Engineer: The target is a DUF6624 domain-containing protein from Flavobacteriales, possibly just one domain of it: MSKRDSVGNNNQERIKKLYDRYGYLGFDKVGSNETDFWISIQHADNDVEFQKKMMKALKKEIRRNNAPKLHYAMLEDRIAINTDQKQRFGSQVAYNKLGQAVPKNGLTDSAHVEQLRKEYDMPSFKKYYNDMTIMHYEMNKESLNKKGIHEPQLYK

The starting minibinder is: MEKDFTKEELKEILKDIKKELLRAIPKAFEESPGDKEMKKRFIKYLEEVQKPNSDDKPDTKLIPLIEALFSKFK

Here is the predicted structure of the unmutated complex.
């Protein structure tokens, strides 16, 4: 077990205990530190059933404006990736041979993804994927240049 | 006698959880092979993530970078 996996498992156990005692730690309980609670749930890939349980709890919290809609969208997509399904919101990114950002596993409804992202307070699909393509190019420039790719391959 | 955590105590627990997670990622990243410039840029982005959010709005720029890096080091 890697050092990252060991720390992640310990944090996961702490988060589960906090949930059992206090419920979902949304804005009313912890303000903006809701993000710190959510991030351990988002990355609990070894326990998809826990992620699903938290998704149901988080859905109730966004209905009461007690957590960010963005966090729900990202968790739903994470569960979809973890269960080998297409994403609804396109929050989970992979990179193709050209170093271009693409939605991992694809989208369930590409025609409506921009509207759905706006509803959930997400950056537009085009802007986000171009930003991620640029970052990926800058971080991997030497390798991509060796493959003949000398600029980010942006969506128009 | 055991008592419930206050809101401030819960916030401190959550900050500690985040800090431990972010500390572990740079160590694993430094131990992996890879481009030195890419590692410097990644560490810079992790430093930005450790800063408190202004207002109560989520940080839409830094969360995706954290997501990509968590996927890379799982």
């Amino acid at each position: 077990m890697s050092k990252r996996d060991s720390v992640g498992n310990n944090n996961q156990e702490r988060i589960k205990k906090l949930y059992d005692r206090y419920g979902y730690l949304g804005f009313d309980k912890v303000g903006s530190n809701e993000t710190d609670f959510w991030i351990s749930i988002q990355h609990a890939d070894n326990d998809v059933e826990f992620q699903k349980k938290m998704m149901k709890a988080l859905k109730k919290e966004i209905r009461r404006n007690n957590a960010p809609k963005l966090h729900y969208a990202m968790l739903e997509d994470r569960i979809a990736i973890n269960t080998d399904q297409k994403q609804r919101f396109g929050s989970q990114v992979a990179y193709n041979k050209l170093g271009q950002a693409v939605p991992k596993n694809g989208l369930t409804d590409s025609a409506h993804v921009e509207q759905l992202r706006k509803e959930y307070d997400m950056p537009s699909f085009k802007k986000y994927y171009n930003d991620m393509t640029i970052m990926h190019y800058e971080m991997n420039k030497e390798s991509l240049n060796k493959k003949g790719i000398h600029e980010p391959q942006l969506y128009k | 006698m055991e008592k419930d955590f206050t809101k401030e105590e819960l916030k401190e627990i959550l900050k500690d959880i985040k800090k431990e997670l972010l500390r572990a990622i740079p160590k694993a990243f430094e131990e992996s092979p890879g481009d030195k410039e890419m590692k410097k840029r990644f560490i810079k982005y992790l430093e930005e993530v450790q800063k408190p959010n202004s207002d109560d709005k989520p940080d839409t720029k830094l969360i995706p970078l954290i997501e990509a890096l968590f996927s890379k080091f799982k």

Analyst: Every structure and outcome here comes from computational prediction, not measurement.

Engineer: Round 1 puts E67R, A68R and F73L into the starting design. What do they do to binding?

Analyst: Predicted binding is reduced, so the start remains the parent. In its third helix, E67 hydrogen-bonds to target Q42 and H43 and forms a salt bridge with R78. A68 grazes target M132, and the backbone of F73 bonds to target R4. The variant has no reliable docked structure. An arginine might repel R78, but the mutations can't be separated.

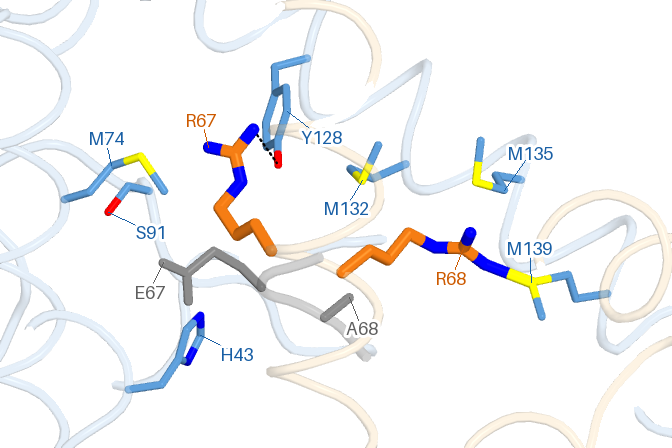
E67R and A68R near target H43, M74, M132 and M135, with old side chains gray, new ones orange and target residues blue. The close-ups each come from a single predicted structure, whose polar contacts are dashed; the description keeps to bonds found in a majority of the models.

Engineer: Round 2 is I66V with K74R. Tighter, looser or the same?

Analyst: About the same in the prediction, and the parent stays. The shorter valine gives up I66's contact with target I39. At the binder's tip, arginine loses K74's salt bridge to target D45 and sits near the like-charged K104 instead of R78. Neither lost contact seems essential.

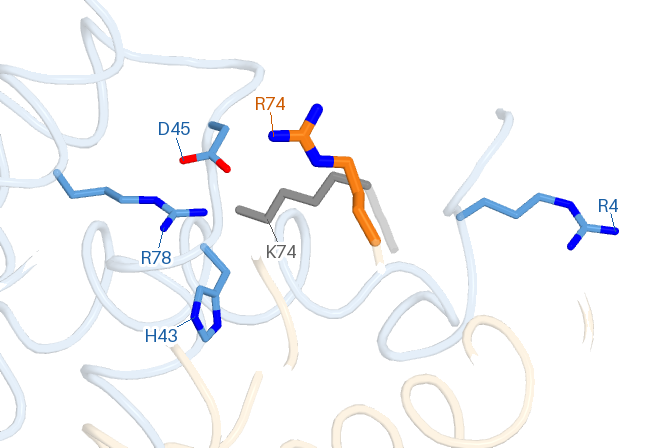
K74R with target R4, H43, D45 and R78.

Engineer: Round 3 has K18M, E20K and R41N. Stronger binder, weaker binder or no change?

Analyst: A stronger predicted binder, and the new parent. In the first helix, M18 gives up lysine's salt bridge to target D36 but lies against both D36 and I39. That nonpolar reach may be the gain, though it isn't isolated. K20 brings a positive charge near target R14, which hardly looks helpful, and position 41 makes no lasting contact either way.

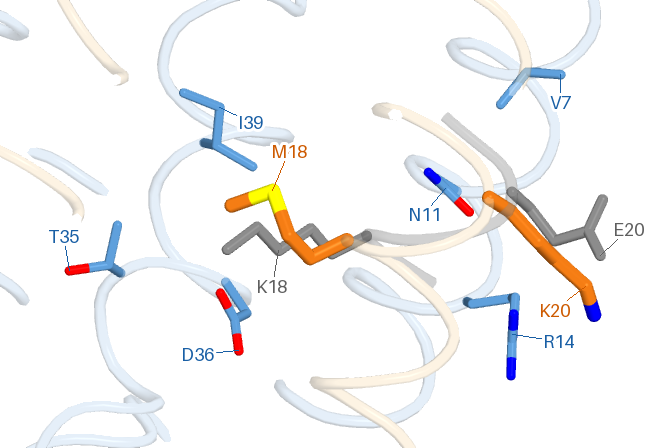
K18M and E20K with target N11, R14, D36 and I39.

Engineer: How does binding respond to D4L, L65E and E67I in round 4?

Analyst: It is expected to drop, so none is kept. L4, in the opening loop, rests on target R21 and Y22 but loses the salt bridge to R21. I67 fits against target Q42, H43 and M74 without glutamate's polar bonds. E65 brushes target M135 as leucine does, now putting a charge beside a greasy side chain. Any of these could contribute.

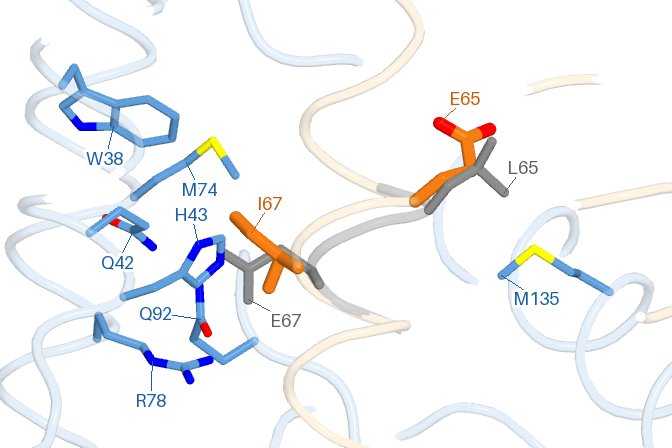
E67I and L65E with target Q42, H43, R78 and M135.

Engineer: What is the verdict on round 5, F5D and E67Q?

Analyst: Modelled binding is about the same, and the parent holds. D5 loses F5's packing and backbone bond with target Y22, though binder T6 moves against that ring. Binder E2 and D4 lose their salt bridges to target R21. Q67 stays on target H43 and hydrogen-bonds to Q92, without the bridge to R78. These charge pairs appear dispensable here.

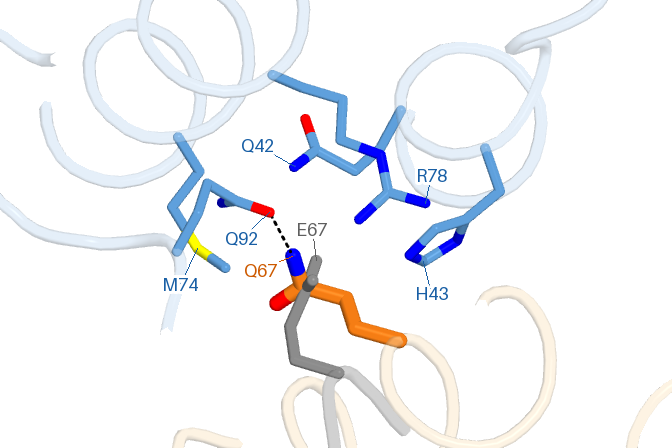
E67Q with target Q42, H43, R78 and Q92.

Engineer: Where does round 6 fall, with E2Q, K15R and E67W?

Analyst: Essentially no predicted change, so they are set aside. Q2 leans on target R21 without its former bonds, and R15 only skims target N33 and D36, where lysine rests on N33. W67 holds no consistent contact, so E67's bonds look less important than their chemistry suggests.

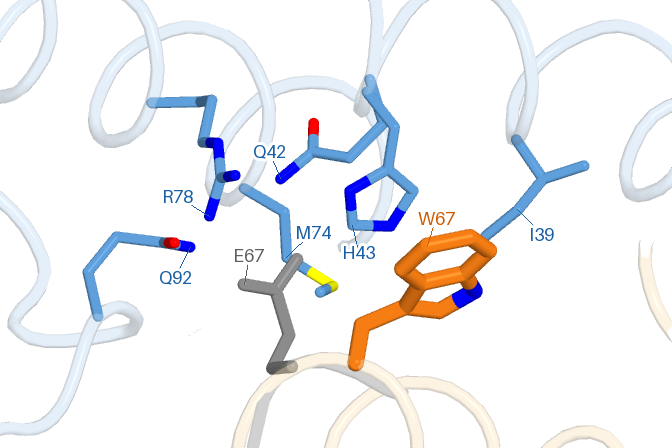
E67W with target Q42, H43, M74 and R78.

Engineer: Round 7 changes the second helix with M38A and N41S. What follows for binding?

Analyst: It is computed to be largely unaltered, and we keep the parent. Alanine still touches target M139, as methionine does, and neither residue at 41 engages the target. Binder F42 and I63 pick up target M135 and T35, respectively, to no evident benefit.

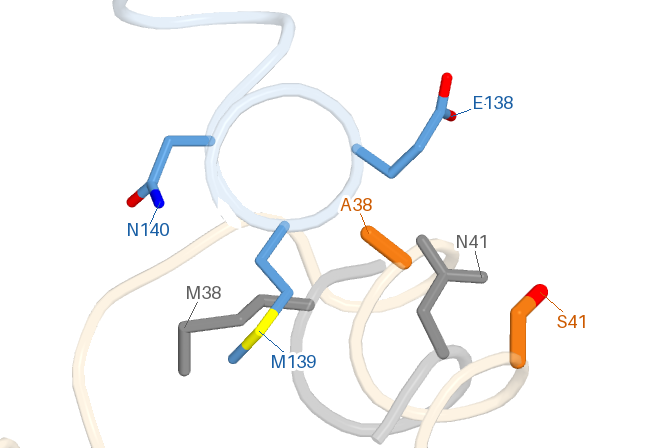
M38A and N41S with target E138, M139 and N140.

Engineer: Tighter, looser or the same for L14W and E31D in round 8?

Analyst: Far looser by prediction, and both are dropped. L14, in the first helix, nestles among target L25, V30, N33, D36 and F37, whereas E31 only grazes target K3. The variant gives no trustworthy placement. Tryptophan is probably too large for that pocket, although E31D isn't ruled out.

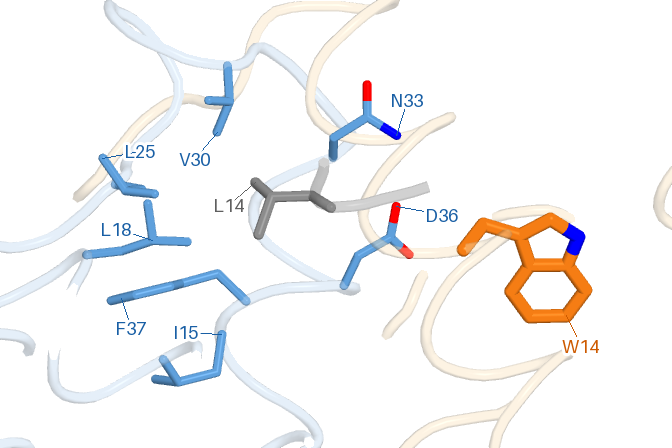
L14W laid onto the parent's pose, with target L25, V30, N33 and F37.

Engineer: How would you class round 9, M38F and N41R?

Analyst: As no real change in predicted binding, so the parent stands. F38 touches target E138 as well as M139, R41 finds no stable partner, and binder E2 loses its bridge to target R21. Position 38 seems to accept small and large nonpolar side chains alike.

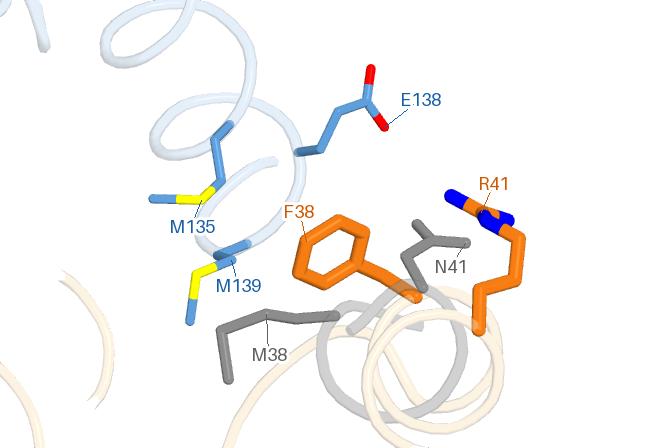
M38F and N41R, with the old binder laid onto the new pose, near target M135, E138 and M139.

Engineer: Round 10 pairs K15R with E37Q. What is the effect?

Analyst: Predicted binding is enhanced, and this becomes the parent. R15 again trades lysine's packing on target N33 for a light touch on N33 and D36. Position 37, in the second helix, stays clear of the target, while the backbone of binder F73 gains a bond to target R4. These contacts don't readily explain the gain, and K15R also appears in the neutral round 6.

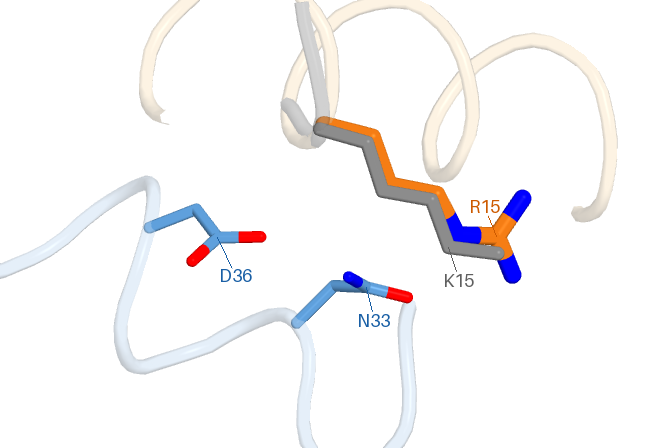
K15R with target N33 and D36.

Engineer: Your verdict on E2Q, L14E and F42Y in round 11?

Analyst: Far looser in the model, with no dependable docking, so the parent is retained. Binder E2 and F42 have little or no target contact to lose. The likeliest cause is L14E, which would bury a charge among target L25, V30 and F37, next to the acidic D36.

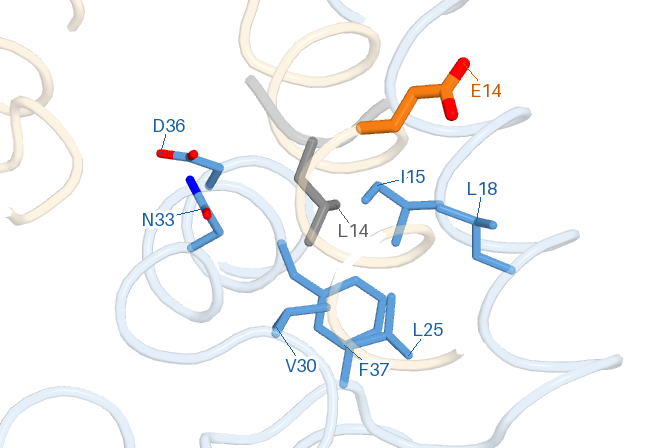
L14E laid onto the parent's pose, with target L25, V30, D36 and F37.

Engineer: Round 12 brings F5L and A68W. Stronger, weaker or unchanged?

Analyst: A far stronger predicted binder, which takes over as parent. L5 preserves phenylalanine's contacts with target Y22. Where A68 only skims target M132 and M135, W68 spreads across Y95, M135, H136 and M139 and hydrogen-bonds to H136. A broad ring with an NH donor suits that aromatic, methionine-rich patch, so it probably drives the gain. Binder Q37 and N41 also reach target E142 and the M139 backbone, respectively, though a few contacts elsewhere lapse.

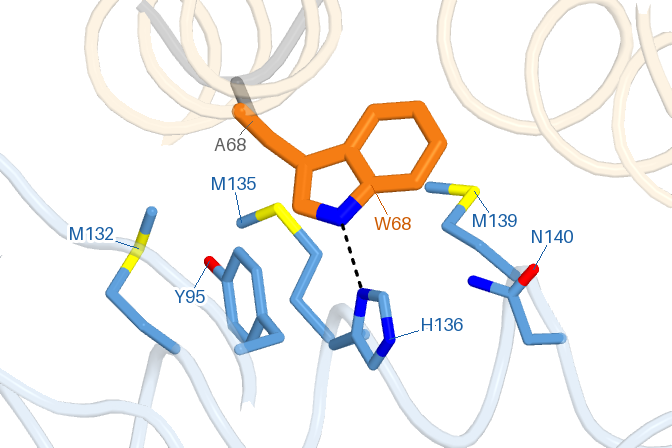
A68W with target Y95, M135, H136 and M139.

Engineer: What happens to binding with L14V, M38A and F70T in round 13?

Analyst: It is predicted to fall, and none carries forward. V14 keeps target N33, D36 and F37 but no longer reaches L25 or V30. A38 still meets target M139, though binder N41 loses its backbone bond there. In the third helix, T70 keeps target H43 but loses F70's contact with R4. All three side chains shrink, so lost packing is a plausible cause.

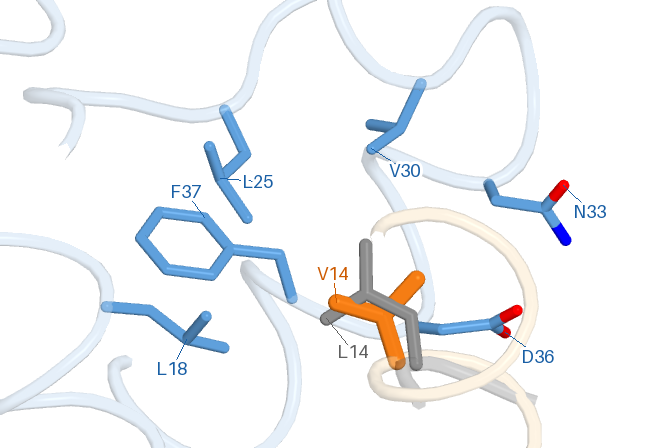
L14V with target L25, V30, N33, D36 and F37.

Engineer: And the call on round 14, D4I and L62Q?

Analyst: Looser predicted binding, leaving the parent in place. I4 hardly reaches target R21 and Y22, where D4 makes a salt bridge and packs. Position 62 has no steady target contact, but its mutation might disturb the third helix, as binder L65 leaves target M135. Round 5 tolerates losing the bridge, so that alone may not explain this.

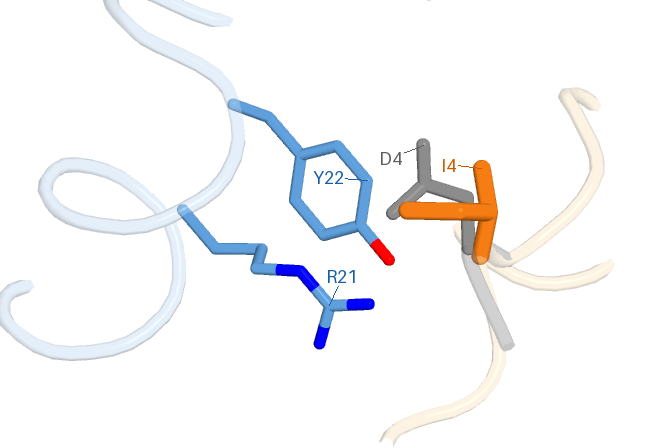
D4I with target R21 and Y22.

Engineer: Round 15 combines L14V, P64M and K72N. Which way does it go?

Analyst: It is modelled as a stronger binder and becomes the parent. V14 again lets go of target L25 and V30. In the third helix, P64 only brushes target M132 and M135, while M64 lies along both, plus Y128 and D131. N72 settles on target Y95, replacing lysine's faint touch on H136. Methionine's long, flexible chain plausibly supplies the gain. Since L14V also appears in round 13, valine may merely be tolerated.

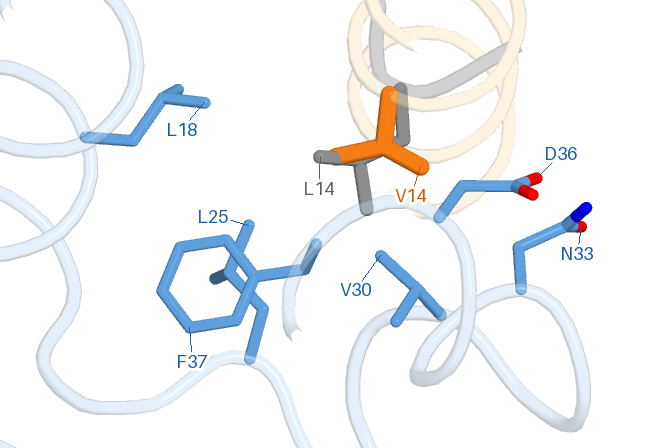
L14V with target L25, V30, N33, D36 and F37.

Engineer: What do M18S and D59N do in round 16?

Analyst: They reduce predicted binding and are discarded. S18 hydrogen-bonds to target D36 but loses methionine's contact with I39. Position 59, in a loop, stays off the target, and binder K74 comes near the like-charged target R78. Together with round 3, this suggests that reaching I39 is worth more than a polar bond to D36.

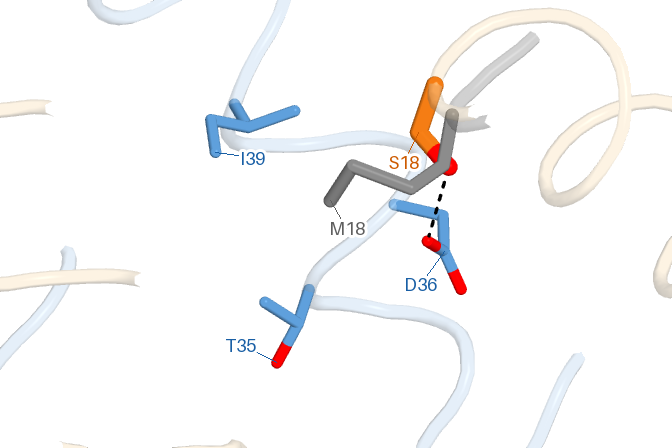
M18S with target T35, D36 and I39.

Engineer: Round 17 is A24G with I66L. Tighter, looser or the same?

Analyst: About the same by prediction, so neither is adopted. Glycine removes the first helix's alanine contact with target V7, while L66 sits on target I39 just as isoleucine does. Binder E67 gains a bond to target Q42, and binder A28 and N72 slip off the target, with little net effect.

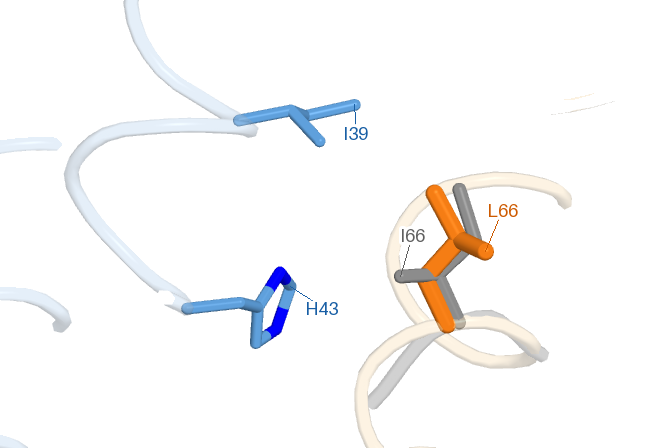
I66L with target I39 and H43.

Engineer: Which design comes out best overall?

Analyst: The one from round 15, with a confidently modelled interface and far better predicted binding than the start. It carries F5L, L14V, K15R, K18M, E20K, E37Q, R41N, P64M, A68W and K72N: MEKDLTKEELKEIVRDIMKKLLRAIPKAFEESPGDKQMKKNFIKYLEEVQKPNSDDKPDTKLIMLIEWLFSNFK

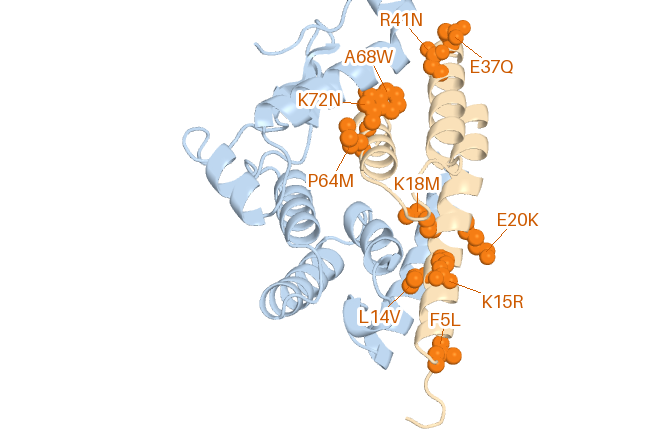
The final complex, with the target pale blue, the binder pale orange and side chains that differ from the start as orange spheres.

Engineer: So what does this target want from a binder?

Analyst: The predictions favor well-fitted nonpolar packing, though every mutation comes with others, so individual credit is inferred. On the third helix, they favor tryptophan at 68 against target Y95, M135, H136 and M139, and methionine at 64 along Y128 to M135. On the first, they favor leucine or valine at 14 beside target F37, and methionine at 18 reaching I39.

Binder D4 and F70 are worth keeping, on weaker evidence. Positions 38 and 66 tolerate several nonpolar residues, and 67 accepts glutamine or tryptophan without its salt bridge. The predictions argue against bulk or negative charge at 14 and a short polar residue at 18, and less clearly against arginines at 67 and 68.